# Nanobody replacements against the Klausavirus minor tail protein

Target, the Klausavirus minor tail protein: MKAKREPRTFDFRETYWGHNFSVHGVPTKKNPGKWKRGKFTGWTISTPRPQPGDRMIWQTKLGHIVAKITHVDPYRDPQDMAKVKGRILERVRE

Starting nanobody, numbered sequentially along the chain: QVQLVESGGGLVQAGDSLRLSCAASGLTFGPDIMGWFRQAPGREREFVASIFWNGNKYYGTDSVKGRFAISRDNAKNTMYLQMNSLKPEDTAVYYCAADIIENENPEFQYWGQGTQVTVSS

A model of the two together, with the target as the first chain:
């Protein structure tokens, strides 16, 4: 019986080629401007790509956010891009 | 019905520039991501560049990153690819593609018909 993989953390507080992201709330196309509390959708560019259970960190104006990725839809091309969905674990003020 | 229409391809000489355009219609809020792919004869289609609705950009290779610039006009739902310092190896059919967050397939959901770019020596 193999042990479960340790979650990775993808730290996007600094971005560069091959290490980037785009995130936003979870709006509905029927009701733009509304979004589900504490959830996010987005895209990642990384090698390796994230898997469900992994975490993301990104910069905000007041600090940073730590989030859990719950869904990953990898693209076949480009191979380092994926759609992600998840939820906010922590909003850290600095 | 979603449509992507490319324009701006043609025959040019090495070192020339071209600007490709892709107009998207049929989506109430526009695509969440748009991108360019290209396919040379006998080769697999490859990713060139993408732009997210918030303006973030990604380029497929370092050589493309330094010579090509992607941009998007959200008011017109139109994406552009400025191609500078063109080389014969850039010869390909260039396809506009678009995707939405709700699409769970491993490929972009919407594709244009392609526009030919030919770069002669």
């Amino acid at each position: 019986m193999k042990a479960k993989r340790e979650p990775r953390t993808f730290d996007f507080r600094e971005t560069y080629w091959g290490h980037n992201f785009s995130v936003h709330g979870v709006p509905t196309k029927k009701n733009p401007g509304k979004w589900k509390r504490g959830k996010f959708t987005g895209w990642t560019i990384s090698t390796p790509r994230p898997q469900p259970g992994d975490r993301m960190i990104w910069q905000t104006k007041l600090g940073h956010i730590v989030a859990k990725i719950t869904h990953v839809d990898p693209y076949r091309d480009p191979q380092d891009m994926a759609k992600v969905k998840g939820r906010i674990l922590e909003r850290v003020r600095e | 019905q979603v449509q992507l229409v490319e324009s701006g391809g043609g025959l040019v000489q090495a070192g020339d520039s071209l600007r490709l355009s892709c107009a998207a219609s049929g989506l109430t809020f526009g695509p969440d991501i748009m991108g360019w792919f290209r396919q040379a004869p006998g080769r697999e289609r490859e990713f060139v560049a993408s732009i997210f609705w918030n303006g973030n950009k990604y380029y497929g290779t370092d050589s493309v990153k330094g010579r090509f610039a992607i941009s998007r006009d959200n008011a017109k739902n139109t994406m552009y690819l400025q191609m500078n310092s063109l080389k014969p190896e850039d010869t390909a059919v260039y396809y506009c593609a678009a995707d939405i967050i709700e699409n769970e397939n491993p490929e972009f959901q919407y594709w244009g018909q392609g526009t030919q770019v030919t770069v002669s020596s």

All structures, and the effect of every replacement, were predicted by computation rather than measured.

## The surface around target W43

I101L caused a large predicted loss relative to the starting nanobody, the initial template. In CDR3, I101 had rested against target T41 and W43, but the leucine candidate could not be placed reliably. As the two residues are isomers, side-chain shape probably mattered here.

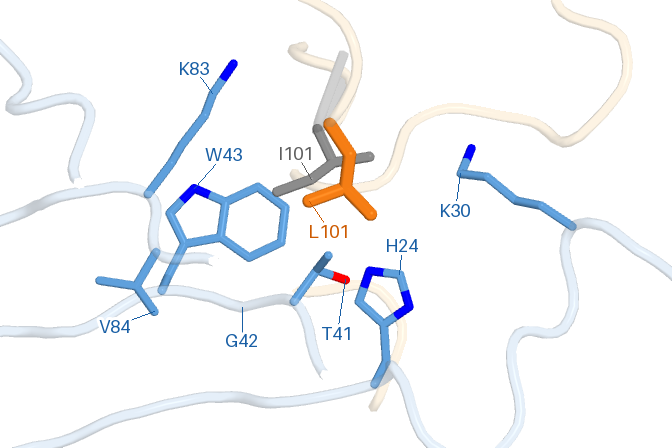
I101L near target T41, G42 and W43, with the old side chain gray, the new one orange and target residues blue. Only one of the repeated predictions is pictured each time, with dashes for its possible hydrogen bonds; a bond that most other predictions lack is treated as absent in the text.

D32K+F52S was a much poorer predicted binder. D32 in CDR1 had lain against target W43, and F52 in CDR2 against S22 and W43. No dependable binding mode emerged, and the charge reversal could not be separated from the removal of the ring.

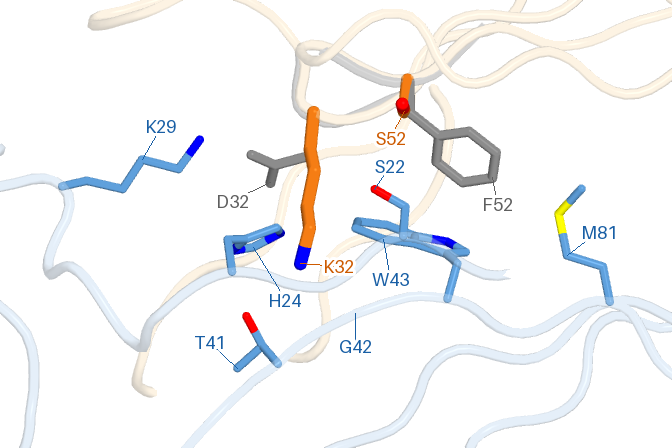
D32K+F52S overlaid on the template's pose, near target S22, H24 and W43.

K57G+I100S gave a predicted gain and became the template. Position 57 in CDR2 still only grazed target N20, and position 100 in CDR3 kept its backbone hydrogen bond to target K83. Binder F52 and F108 gained contacts with target F21 and M81, respectively, while binder N56 and Y59 lost hydrogen bonds. Smaller side chains may have let the loops settle differently, although neither replacement was tested alone.

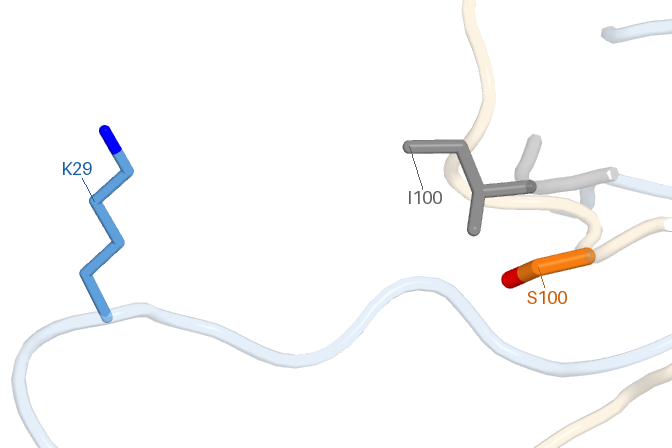
I100S, with target K29.

## CDR3 and the target loop at Y75

D99Y+F108K produced a large predicted loss. Binder D99 had formed a hydrogen bond to target Y75 and a salt bridge with K83, while F108 had contacted Y75 and M81. The candidate's placement was uncertain, plausibly because it gave up both a complementary charge and a nonpolar ring.

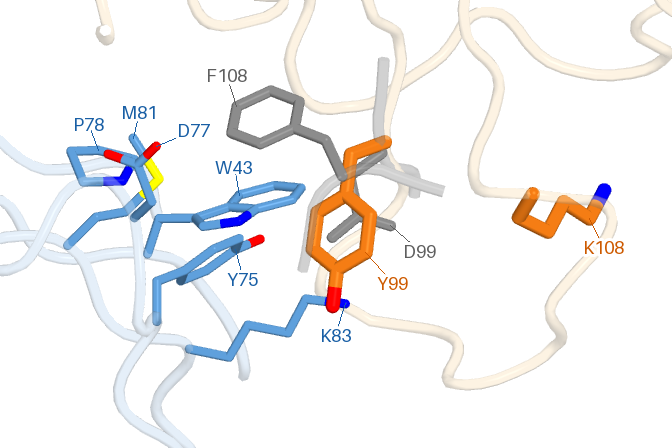
D99Y+F108K overlaid on the template's pose, near target Y75, M81 and K83.

With E107M+F108M, predicted binding fell sharply. E107 had only brushed target Y75, whereas M107 lay against R76, and M108 kept the phenylalanine's contact with Y75 but not with M81. The nanobody shifted, losing the backbone hydrogen bond from its N105 to target K83 and the contacts of its F52 with target F21 and I45. The new contacts apparently did not compensate.

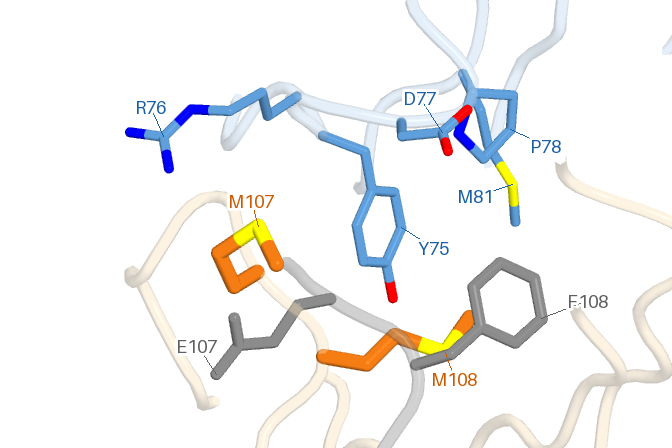
E107M+F108M beside target Y75, R76 and M81.

## The target strands facing CDR2 and CDR3

F52L+E107L was also a far poorer predicted binder. F52 had spanned target F21, S22, W43 and I45, whereas E107 was peripheral. Without a credible model of the complex, the loss could not be assigned to either replacement.

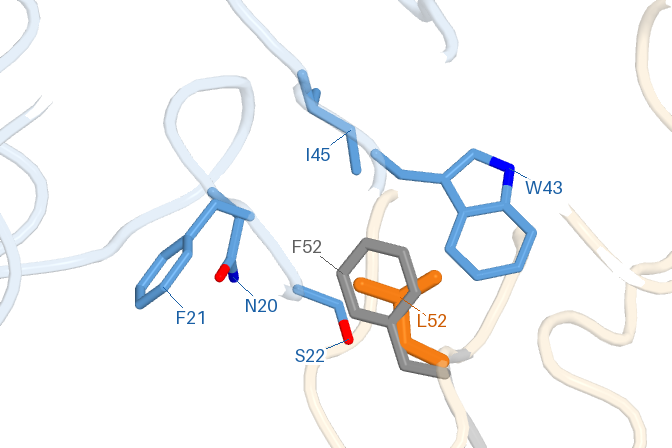
F52L overlaid on the template's pose, near target F21, S22, W43 and I45.

P31A+I101P led to a predicted loss. In CDR1, P31 had touched target H24, but alanine made no consistent contact. P101 met target H24 and W43 while giving up isoleucine's contacts with T41 and G42. Reduced coverage of these strands, or altered loop geometry, may have been responsible.

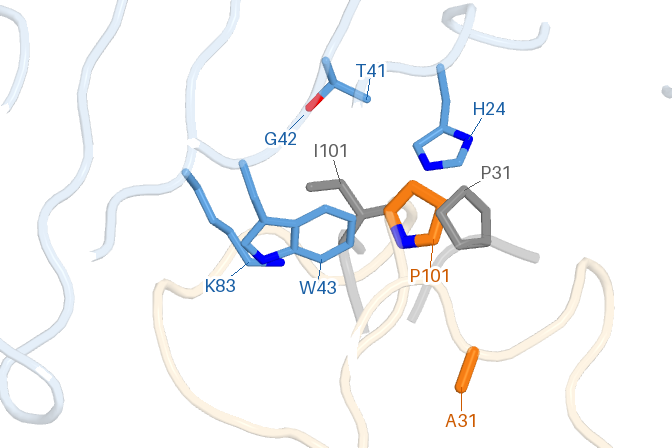
P31A+I101P near target H24, T41, G42 and W43.

A large predicted loss followed F52L+P106N. L52 retained target S22 and W43 but not F21 or I45. In CDR3, N106 exchanged proline's contacts with target D73, P74 and Y75 for a backbone hydrogen bond with R76. Binder E107 gained a salt bridge with R76, but N105 lost its bond to target K83, so added polar contacts did not ensure a better candidate.

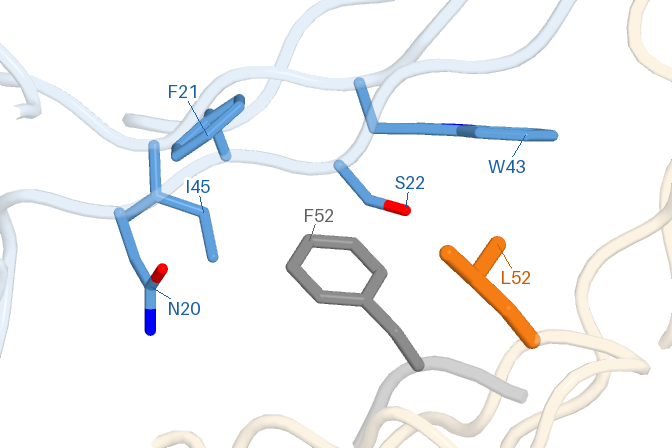
F52L beside target F21, S22, W43 and I45.

F52D left predicted binding essentially unchanged and was not carried forward. Aspartate traded the ring's broad contact for a hydrogen bond to target S22, while several CDR3 contacts rearranged. An aromatic residue was thus dispensable here, perhaps because the polar bond compensated, and the earlier losses could not simply be blamed on removing the ring.

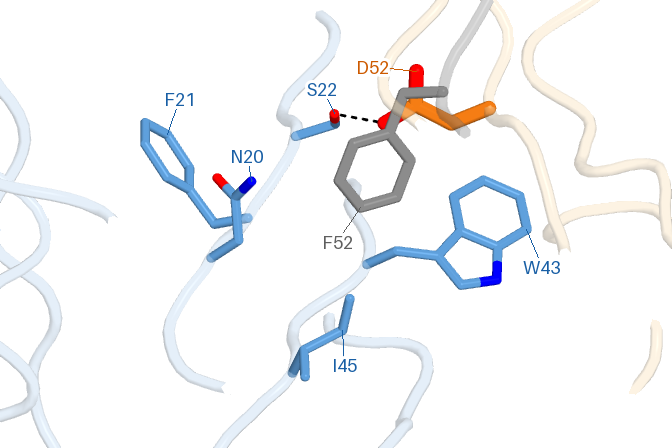
F52D with target S22 and neighboring F21, W43 and I45.

## CDR3 around target K83

S100N lowered predicted binding greatly. Serine's backbone had bonded to target K83, whereas asparagine made only marginal contact with W43 and K83. New hydrogen bonds from binder N56 and Y59 did not offset the change. Because the lost bond involved the main chain, the side chain probably acted through loop conformation.

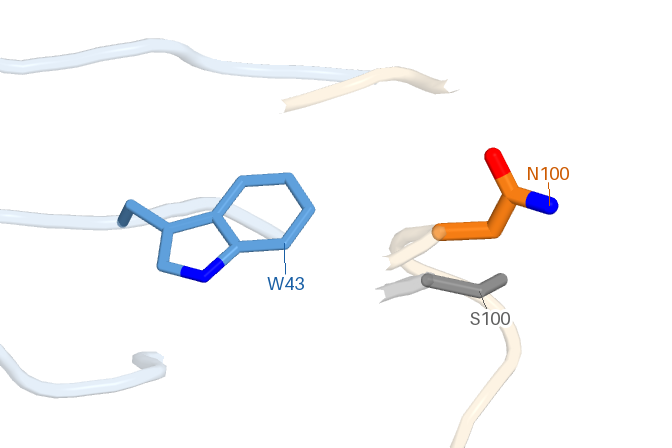
S100N near target W43.

S50K+P106R made a much poorer predicted binder, with no well-defined position on the target. S50 in CDR2 had just reached target M81, and P106 had lain along D73, P74 and Y75. Two long, charged side chains may have been hard to accommodate, though their effects were not separated.

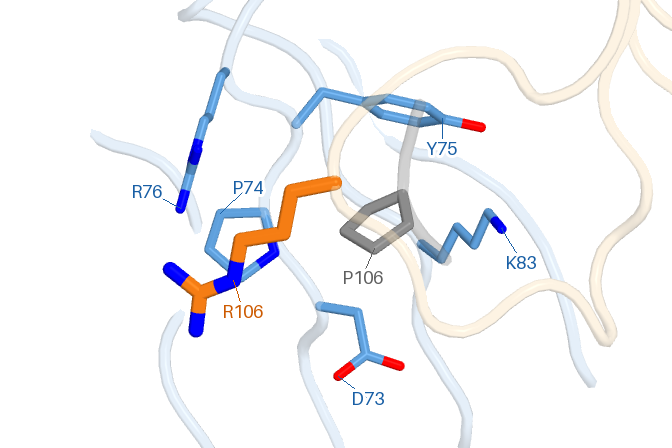
P106R near target D73, P74, Y75 and R76.

S100R brought a predicted loss, though a smaller one than S100N. Arginine likewise only skimmed target W43 and K83 and lacked the backbone bond, and binder D99 lost its hydrogen bond to target Y75. Size alone seemed an inadequate explanation, since the original isoleucine had supported the bond to K83.

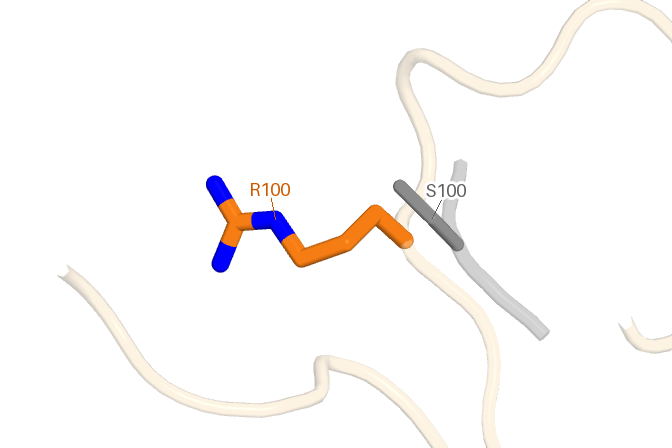
S100R, with no target residue close enough to be drawn.

For G57V+F108R, the predicted loss was large. G57 had been at the fringe of target N20, and F108 against Y75 and M81. The complex could not be modelled with confidence. Valine may have restricted the CDR2 backbone, or arginine may have suited the largely nonpolar site poorly.

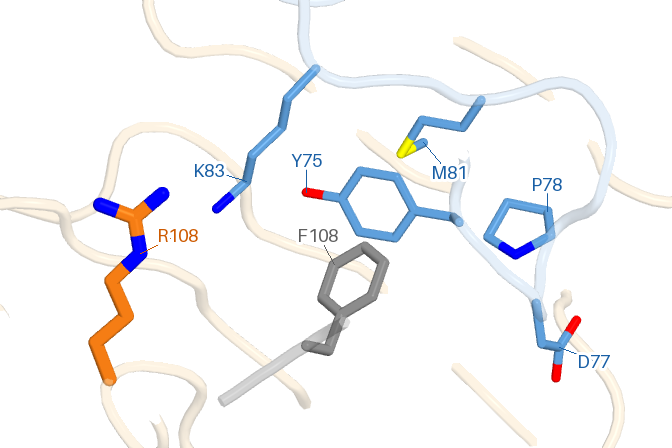
F108R overlaid on the template's pose, near target Y75 and M81.

## The W43–M81 patch and its borders

I33L was a better predicted binder and became the template. Like isoleucine, leucine at this CDR1 position contacted target W43 and M81. Binder D32 gained contact with target H24 and binder N56 hydrogen-bonded to target N20, although F108 lost its contact with M81. The different branching may have seated the loops more favorably on this hydrophobic patch.

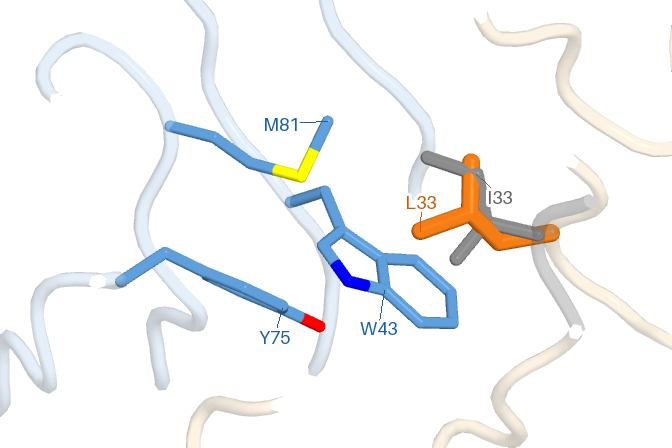
I33L beside target W43, Y75 and M81.

I101F resulted in a predicted loss. Isoleucine had covered target H24, T41, G42 and W43, and phenylalanine reached P27 at the expense of G42. Together with the leucine and proline candidates, this suggested that isoleucine's compact, β-branched shape fitted best.

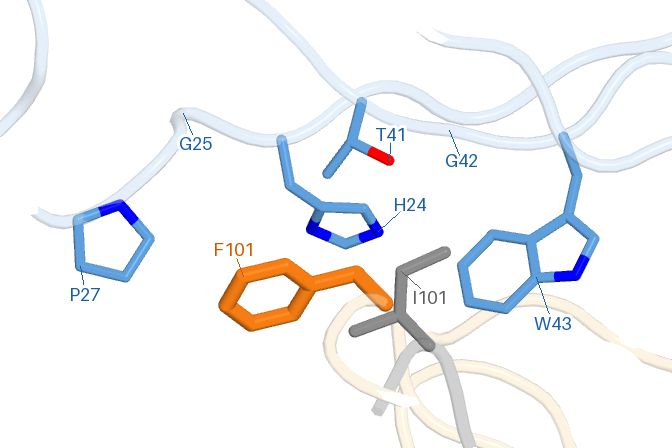
I101F among target H24, P27, T41, G42 and W43.

Y58L+F108Y was a far poorer predicted binder. In CDR2, Y58 had contacted target G18, I45, P78 and D80 and hydrogen-bonded to D80. Leucine, lacking the ring and hydroxyl, kept only I45 and P78. Y108 still met target Y75, so position 58 was the likelier cause, though this was not isolated.

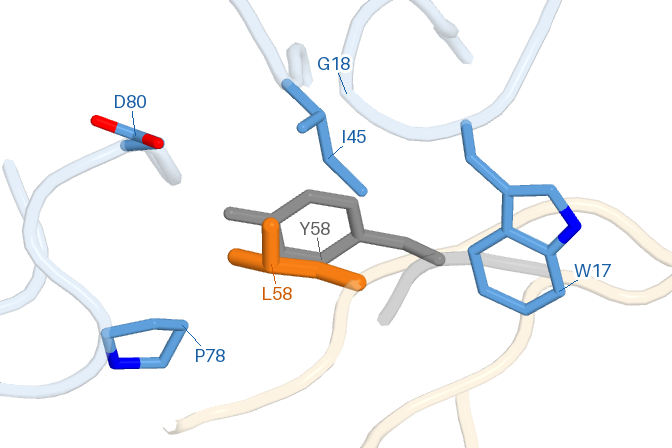
Y58L near target G18, I45, P78 and D80.

E104S+N105K yielded a predicted gain and was adopted as the template. In CDR3, position 104 remained at the edge of target D73, and position 105 kept its backbone hydrogen bond to target K83. These unchanged contacts did not explain the gain, although removing a negative charge near D73 may have helped.

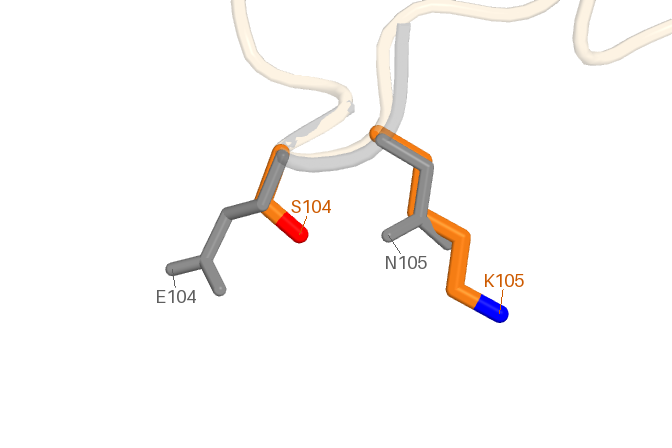
E104S+N105K, with no target residue close enough to be drawn.

## The interface as a whole

The best design carried I33L, K57G, I100S, E104S and N105K. It was a far better predicted binder than the starting nanobody, and its interface was modelled with confidence.

Final sequence: QVQLVESGGGLVQAGDSLRLSCAASGLTFGPDLMGWFRQAPGREREFVASIFWNGNGYYGTDSVKGRFAISRDNAKNTMYLQMNSLKPEDTAVYYCAADSIENSKPEFQYWGQGTQVTVSS

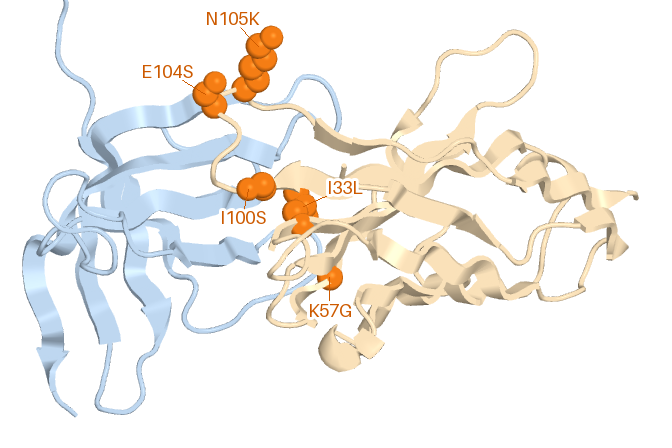
The final complex, with the target pale blue, the binder pale orange and side chains that differ from the start as orange spheres.

The predictions favored closely fitting hydrophobic side chains around target W43: leucine at binder position 33 and isoleucine at 101. Position 52 accepted either phenylalanine or an aspartate bonded to target S22. Around target K83, the best design combined a salt bridge from D99 with backbone hydrogen bonds from positions 100, 103 and 105, and serine was the preferred residue at 100. The gains came from positions with marginal or backbone contacts, or from a subtle change of shape.

The predictions also favored keeping binder Y58, with its ring against target I45 and P78 and its hydrogen bond to D80, and keeping P106 and F108 against target Y75. The evidence for these three and for D99 came only from paired replacements. The changes to avoid were leucine or phenylalanine at 101, asparagine or arginine at 100 and, more tentatively, those that disturbed the residues lying along the target's D73–M81 segment.